Mutations in a nanobody designed against an immunity protein

The target was the Immunity protein 35 domain-containing protein from Alteromonadales.

Target sequence: MKINAERAFKILGDELDKLSKESGCELGVIYEDTIQTKDGWIFFYNSSEFLITGDPMDSLAGNGPVFISREGDVKVLDSGRDWEEQL

Starting nanobody, numbered sequentially along the chain: QVQLQESGGGLVQAGGSLRLSCAASGRTISDYNMGWFRKAPGKEREFVAAILRTGGKTYYADSVKGRFAFSRDNAKNTVYLQMNSLKPEDTAVYYCVAVWYGISGGRLPENYSYWGQGTQVTVSS

The two are predicted to dock like this:
Amino acid sequence: MKINAERAFKILGDELDKLSKESGCELGVIYEDTIQTKDGWIFFYNSSEFLITGDPMDSLAGNGPVFISREGDVKVLDSGRDWEEQL
Amino acid sequence: QVQLQESGGGLVQAGGSLRLSCAASGRTISDYNMGWFRKAPGKEREFVAAILRTGGKTYYADSVKGRFAFSRDNAKNTVYLQMNSLKPEDTAVYYCVAVWYGISGGRLPENYSYWGQGTQVTVSS
Repeated sequence: MKINAERAFKILGDELDKLSKESGCELGVIYEDTIQTKDGWIFFYNSSEFLITGDPMDSLAGNGPVFISREGDVKVLDSGRDWEEQL
Repeated sequence: QVQLQESGGGLVQAGGSLRLSCAASGRTISDYNMGWFRKAPGKEREFVAAILRTGGKTYYADSVKGRFAFSRDNAKNTVYLQMNSLKPEDTAVYYCVAVWYGISGGRLPENYSYWGQGTQVTVSS
């Protein structure tokens, strides 16, 4: 069953909460960088503090994007490779 | 899906205080980062304050830091902006906003931001 964007954002939120617990900082979506493909969505994120402050000292490293398929599957991508090569 | 209604604006003398409220319906505010923006005549809409969904951390524009305090009451589905030591430069329409996962100090995306209709704050000298 295919999901819509609202459902995808909810699934993304659950994934970001998991990543946030592992990293110890709150995470937020860089909405203007979101890529919609025929197979789903690619969401880019950073720390919530960086999104508000813009201070490079608050920016995360190694925070690869999250792909969510139209079937609702989640794949956390590697930041060191092009996303096209990982899907 | 979330509907926001601001209240508490009005006319106040410089040095005075006002408390803005933003009541939400349709969805619980616990799922959103909440913010306040303001629009003065002849100026672009500007960031005032944010309160994060988790942890409750608050952030403020430099122009209001130390004078404004943002709080969230999830049980009442309402957020508040306490505005102290008001200046004529604070005169604006104040907008409450709810954003799914991520709020920035700049322009917010239309598709992920839910805005109230605004409340006028006028600070006389």

Every structure and binding outcome described here was computed rather than measured.

The mutant W100R+P109G was predicted to bind worse than the starting design, which remained the parent. In CDR3, W100 had rested against target E6 and F9, and P109 against target Y31. The mutant could not be placed reliably, perhaps because it had lost nonpolar surface or because glycine loosened the loop.

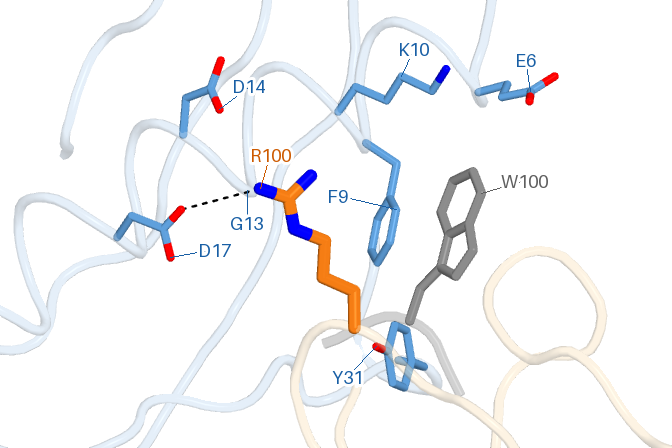
W100R is shown near target E6, F9 and Y31, with the old side chain gray, the new one orange and target residues blue. The close-ups each come from a single predicted structure, whose polar contacts are dashed; the text goes by what most predictions agree on, which may be fewer bonds.

G105Q+R107N ranked far better and became the parent. In CDR3, G105 had only grazed target L51 and I52, whereas glutamine reached the I52 backbone with a hydrogen bond. Neither residue at 107 held a steady contact. Elsewhere, binder N33 and T54 gained hydrogen bonds to target E26, while binder R27 lost its salt bridge to target E6. The glutamine offered a plausible explanation, but its share was not isolated.

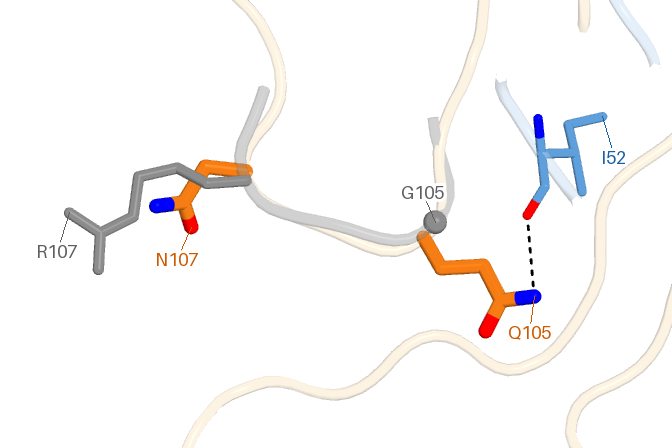
G105Q+R107N is shown with target I52.

For R53V+I103R, the predicted effect was strongly negative. R53 in CDR2 had formed a salt bridge with target D17, and I103 in CDR3 had lain against target I52. No dependable pose emerged, possibly because an ion pair was removed while a charge entered a hydrophobic contact.

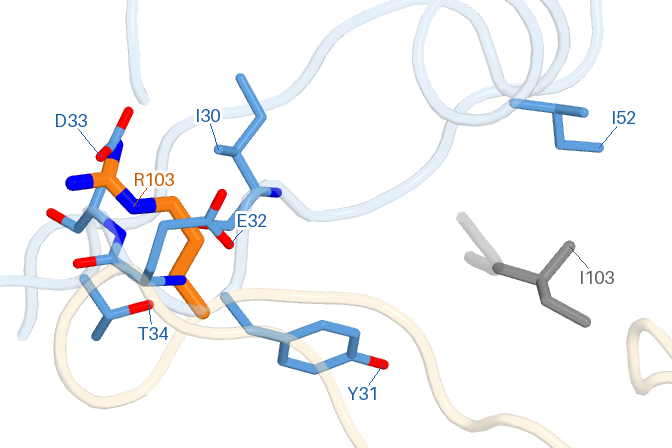
I103R is overlaid on the parent's pose near target Y31, E32 and I52.

R27N+T54W was expected to enhance affinity and was carried forward as the new parent. Position 27 in CDR1 had no lasting contact before or after. In CDR2, tryptophan gave up threonine's side-chain hydrogen bond to target E26, kept the backbone one, and spread across target S20, K21, C25 and E26. This broader coverage may have explained the gain, although the mutations were made together.

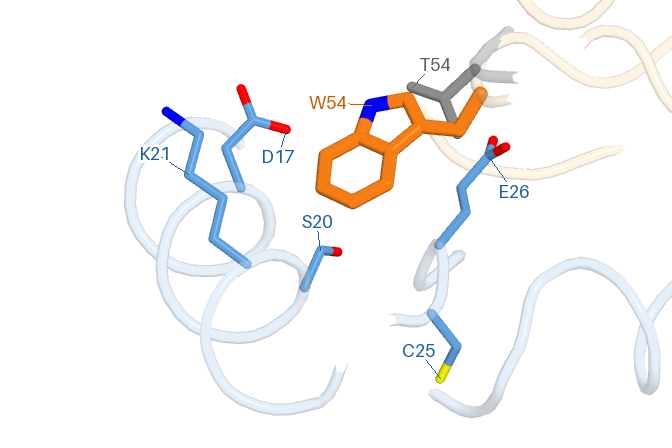
T54W is shown with target S20, K21, C25 and E26.

W54Q+V99G ranked far worse than this parent, and its binding mode was uncertain. Glutamine lacked the broad ring that had covered target S20, K21 and C25. V99 in CDR3 had merely brushed target Y31, but glycine there may have made the loop too flexible.

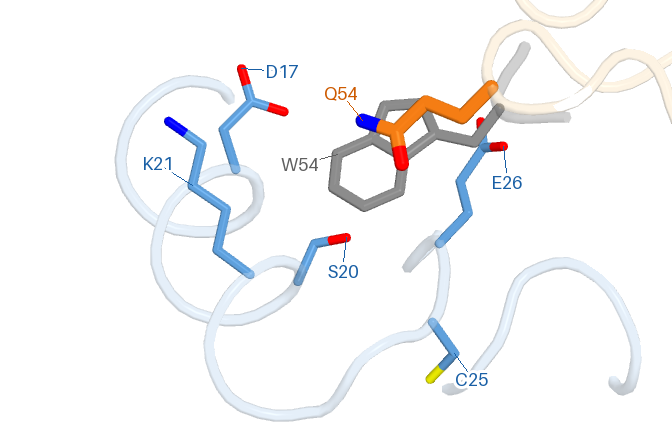
W54Q is shown with target S20, K21, C25 and E26.

W54S+I103F was predicted to bind much worse. Serine hydrogen-bonded to target E26 but left the rest of tryptophan's patch uncovered. Phenylalanine still met target I52, yet binder N33 and R53 lost hydrogen bonds to target E26, suggesting a disturbance beyond the mutated sites.

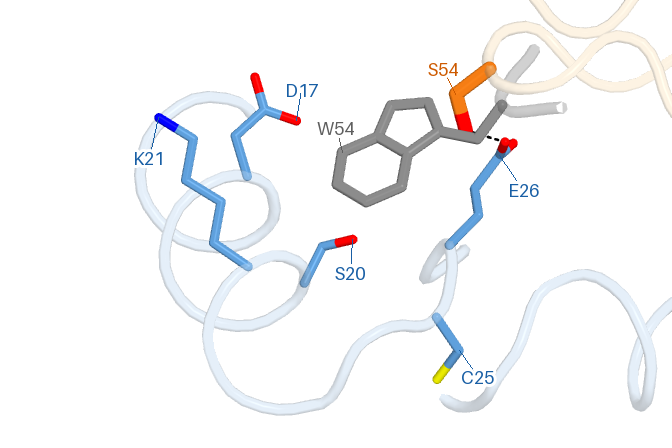
W54S is shown beside target S20, K21, C25 and E26.

The predicted effect of I103W+S104L was large and negative. In CDR3, tryptophan touched target L51 as well as I52, while leucine lost serine's faint contact with both. Binder W54 parted from target K21, and binder Y101 from target F9, so the added bulk may have shifted the fit.

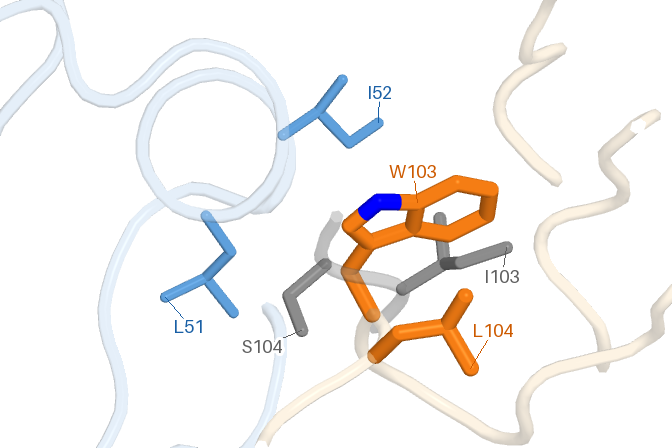
I103W+S104L is shown with target L51 and I52.

W54S+K57S was expected to reduce affinity. S54 again exchanged broad coverage for a hydrogen bond to target E26, and S57, also in CDR2, lost lysine's salt bridge to target E49. The setback was milder than with W54S+I103F, hinting that F103 had carried a cost of its own.

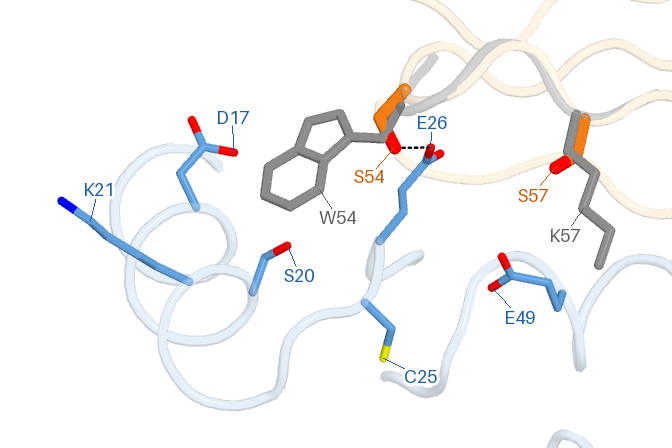
W54S+K57S is shown with target S20, K21, E26 and E49.

N33R+S104M ranked much worse. N33 in CDR1 had hydrogen-bonded to target E26, and binder S104 had skimmed target L51 and I52. Arginine could in principle pair with glutamate, but no reliable complex was modelled; the longer side chains may have lacked room.

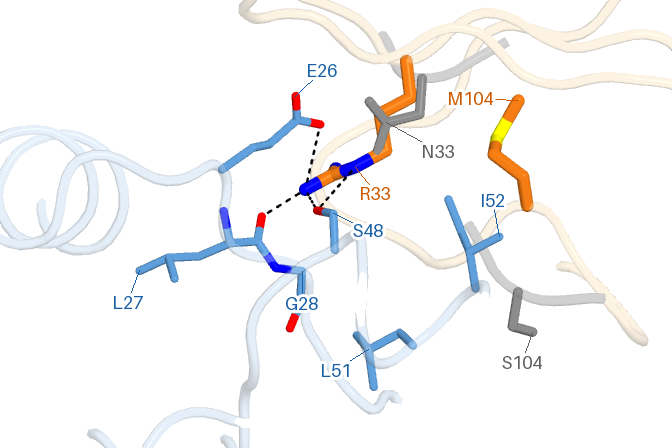
N33R+S104M is shown with target E26, S48, L51 and I52.

Y59K+S104I was predicted to bind far worse, and the mutant found no convincing position. Y59 in CDR2 had hydrogen-bonded to target E49 and lain along E49, I52 and T53 in a helix. Lysine suited the glutamate's charge but probably replaced the ring poorly, while isoleucine added bulk at 104.

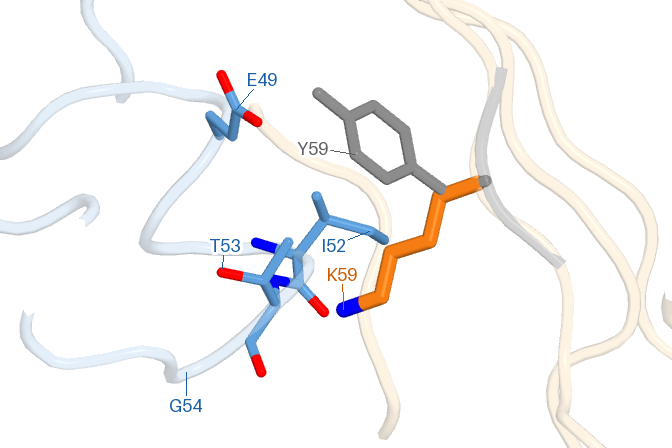
Y59K is overlaid on the parent's pose near target E49, I52 and T53.

With N33L+R53H, a large reduction in affinity was expected. Leucine could not reproduce asparagine's hydrogen bond to target E26, and histidine, shorter than arginine and mostly neutral, was an unlikely salt-bridge partner for target D17. These remained inferences, since the mutant's pose was unresolved.

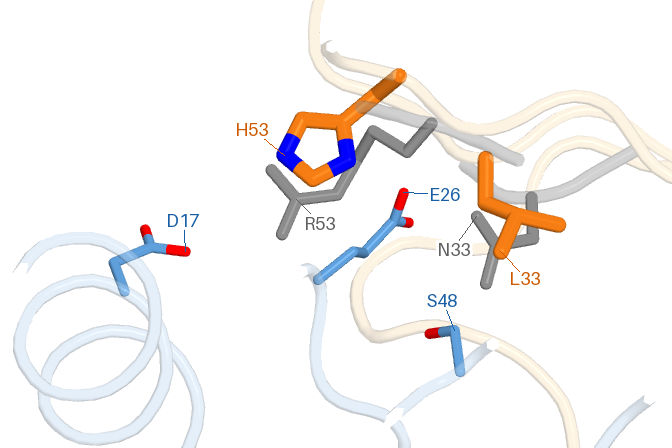
N33L+R53H is shown with target D17, E26 and S48.

K57H+Y59L had a strongly negative predicted effect. Both original CDR2 side chains had held target E49, lysine by charge and tyrosine by a hydrogen bond. No trustworthy arrangement was found, consistent with a loss of grip on that helix.

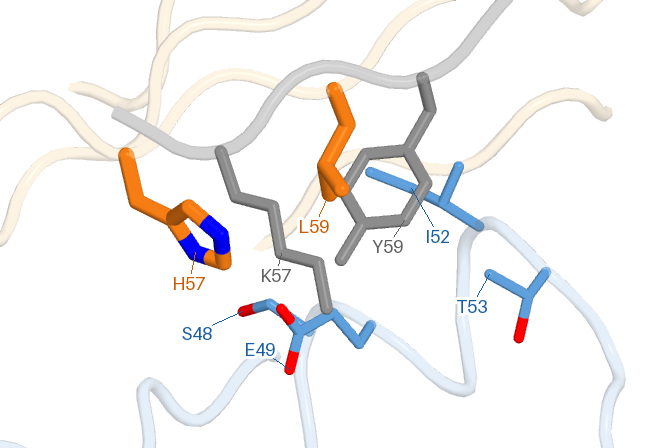
K57H+Y59L is shown with target S48, E49, I52 and T53.

P109V+Y112R ranked worse. In CDR3, valine kept proline's contact with target Y31, and arginine kept tyrosine's with target F9 and Y31 while adding a salt bridge to target E6. Binder Y101 lost touch with F9. The ion pair apparently did not repay the loss of an aromatic ring or of proline's rigidity.

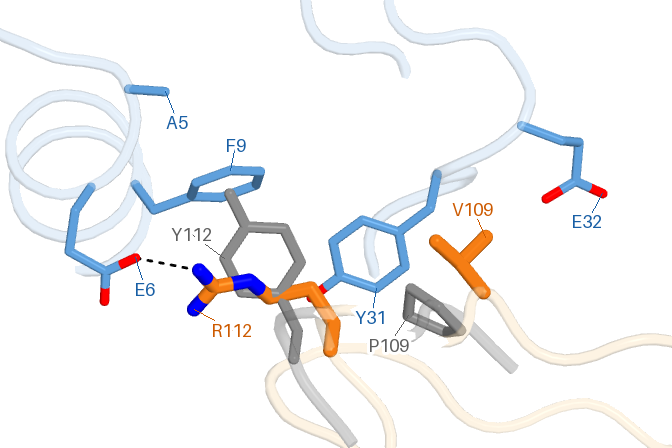
P109V+Y112R is shown with target E6, F9 and Y31.

Y101L+Y112I was predicted to bind worse. Leucine preserved the backbone pairing of CDR3 with target V29 but lost tyrosine's hydrogen bonds to target G13, D17 and Y31. Isoleucine at 112 reached target F9 but no longer Y31. Hydrophobicity alone seemed insufficient to replace this pair of tyrosines.

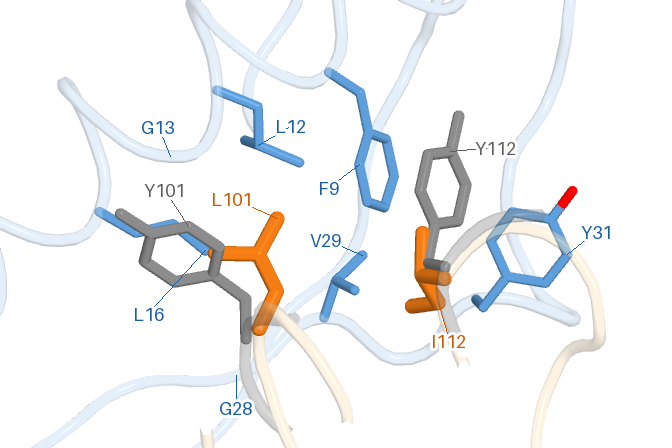
Y101L+Y112I is shown with target F9, G13, V29 and Y31.

The predicted effect of N33D+Y59F was negative. Aspartate put a like charge beside target E26, where asparagine had made a hydrogen bond. Phenylalanine stayed against target E49, I52 and T53 but had no hydroxyl for E49. Repulsion, the missing hydrogen bonds or both could have been responsible.

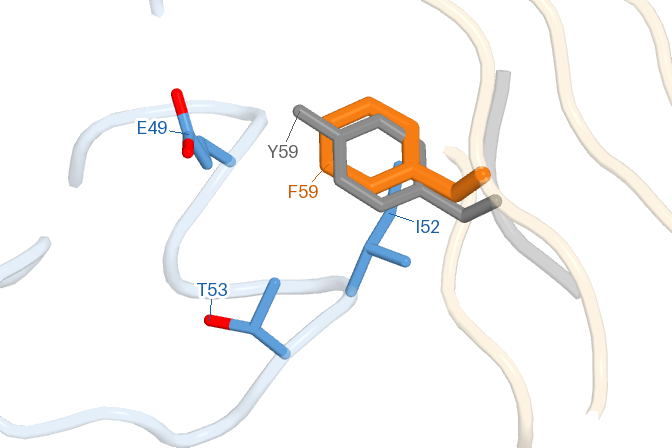
Y59F is shown with target E49, I52 and T53.

N33K+N107R was expected to reduce affinity greatly. Lysine replaced the hydrogen bond to target E26 with a salt bridge and also bonded to target S48 and the L27 backbone, while position 107 still made no steady contact. Binder W54 lost packing against target E26, and binder Y101 a backbone hydrogen bond to target Y31. The contacts did not readily explain so large a drop, and the return of R107 may have contributed.

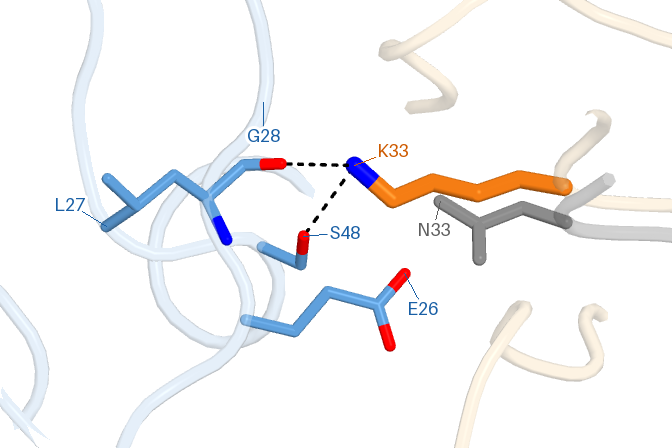
N33K is shown with target E26, L27, G28 and S48.

S104A+Y112H ranked about level with the parent and was not retained. Alanine, like serine, lightly touched target L51 and I52, and histidine kept a ring against target F9 and Y31. Despite some changed contacts elsewhere, a small residue at 104 and an aromatic one at 112 appeared sufficient.

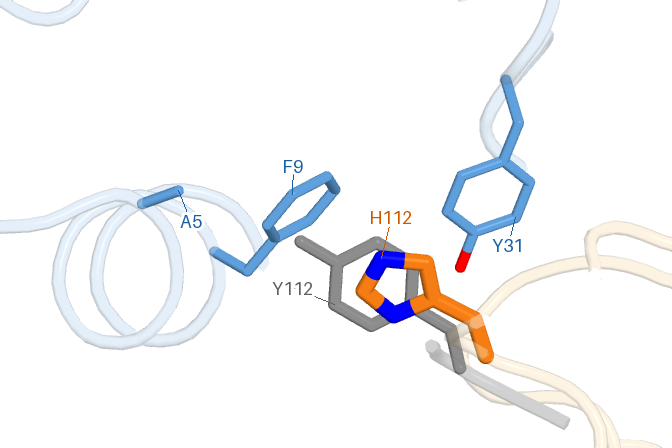
Y112H is shown with target A5, F9 and Y31.

W54Y+Y101E was predicted to bind far worse and yielded no well-defined complex. Tyrosine offered a smaller ring to the patch around target K21 and C25. Glutamate removed the ring that had met target F9, G13 and L16, and may have been repelled by target D17.

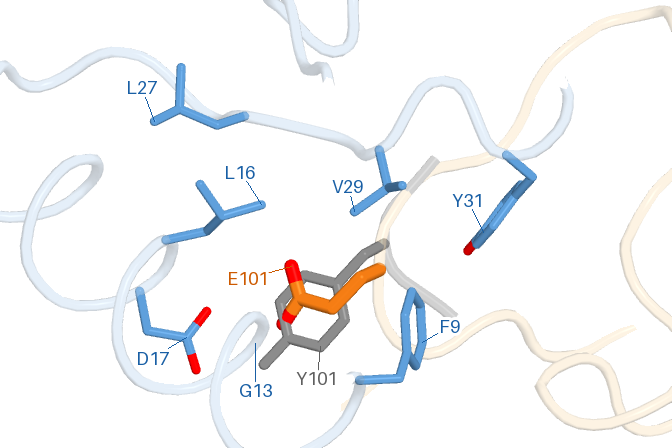
Y101E is shown with target F9, G13, L16 and D17.

The best design overall was R27N+T54W+G105Q+R107N. It ranked far better than the start, and its interface was predicted with moderate confidence.

Final sequence: QVQLQESGGGLVQAGGSLRLSCAASGNTISDYNMGWFRKAPGKEREFVAAILRWGGKTYYADSVKGRFAFSRDNAKNTVYLQMNSLKPEDTAVYYCVAVWYGISQGNLPENYSYWGQGTQVTVSS

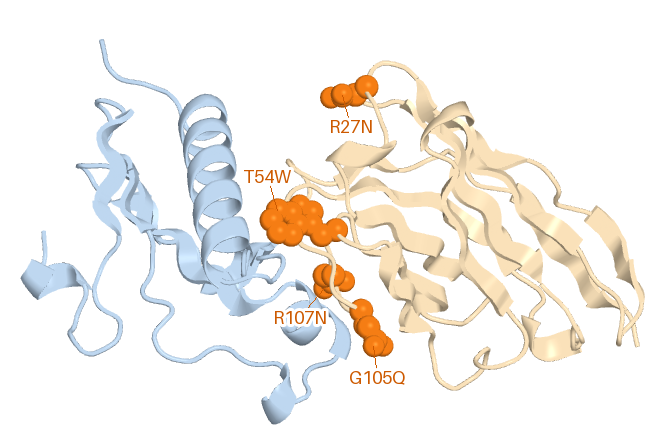
The final complex is shown with the target pale blue, the binder pale orange and the side chains that differ from the start as orange spheres.

The predictions favored a binder that met the target's acidic residues with suitably sized partners: N33 as a neutral hydrogen-bond donor to target E26, R53 as a cation for target D17, and K57 and Y59 together on target E49. They also favored rings over the surrounding surface, with W54 across target S20, K21 and C25, and W100, P109 and an aromatic residue at 112 around target F9 and Y31. Binder Y101 supplied both kinds of contact and paired with the backbone of target V29. Beside target I52, the preferred arrangement was isoleucine at 103, a small residue at 104 and glutamine at 105, accompanied by asparagine at 107.

The predictions disfavored mutants that shrank binder position 54, enlarged 103 or 104, put either charge at 33, or replaced the tyrosines at 59 and 101, and an added salt bridge did not ensure a better ranking. Because every mutant carried a pair of mutations, these preferences for individual positions remained inferences.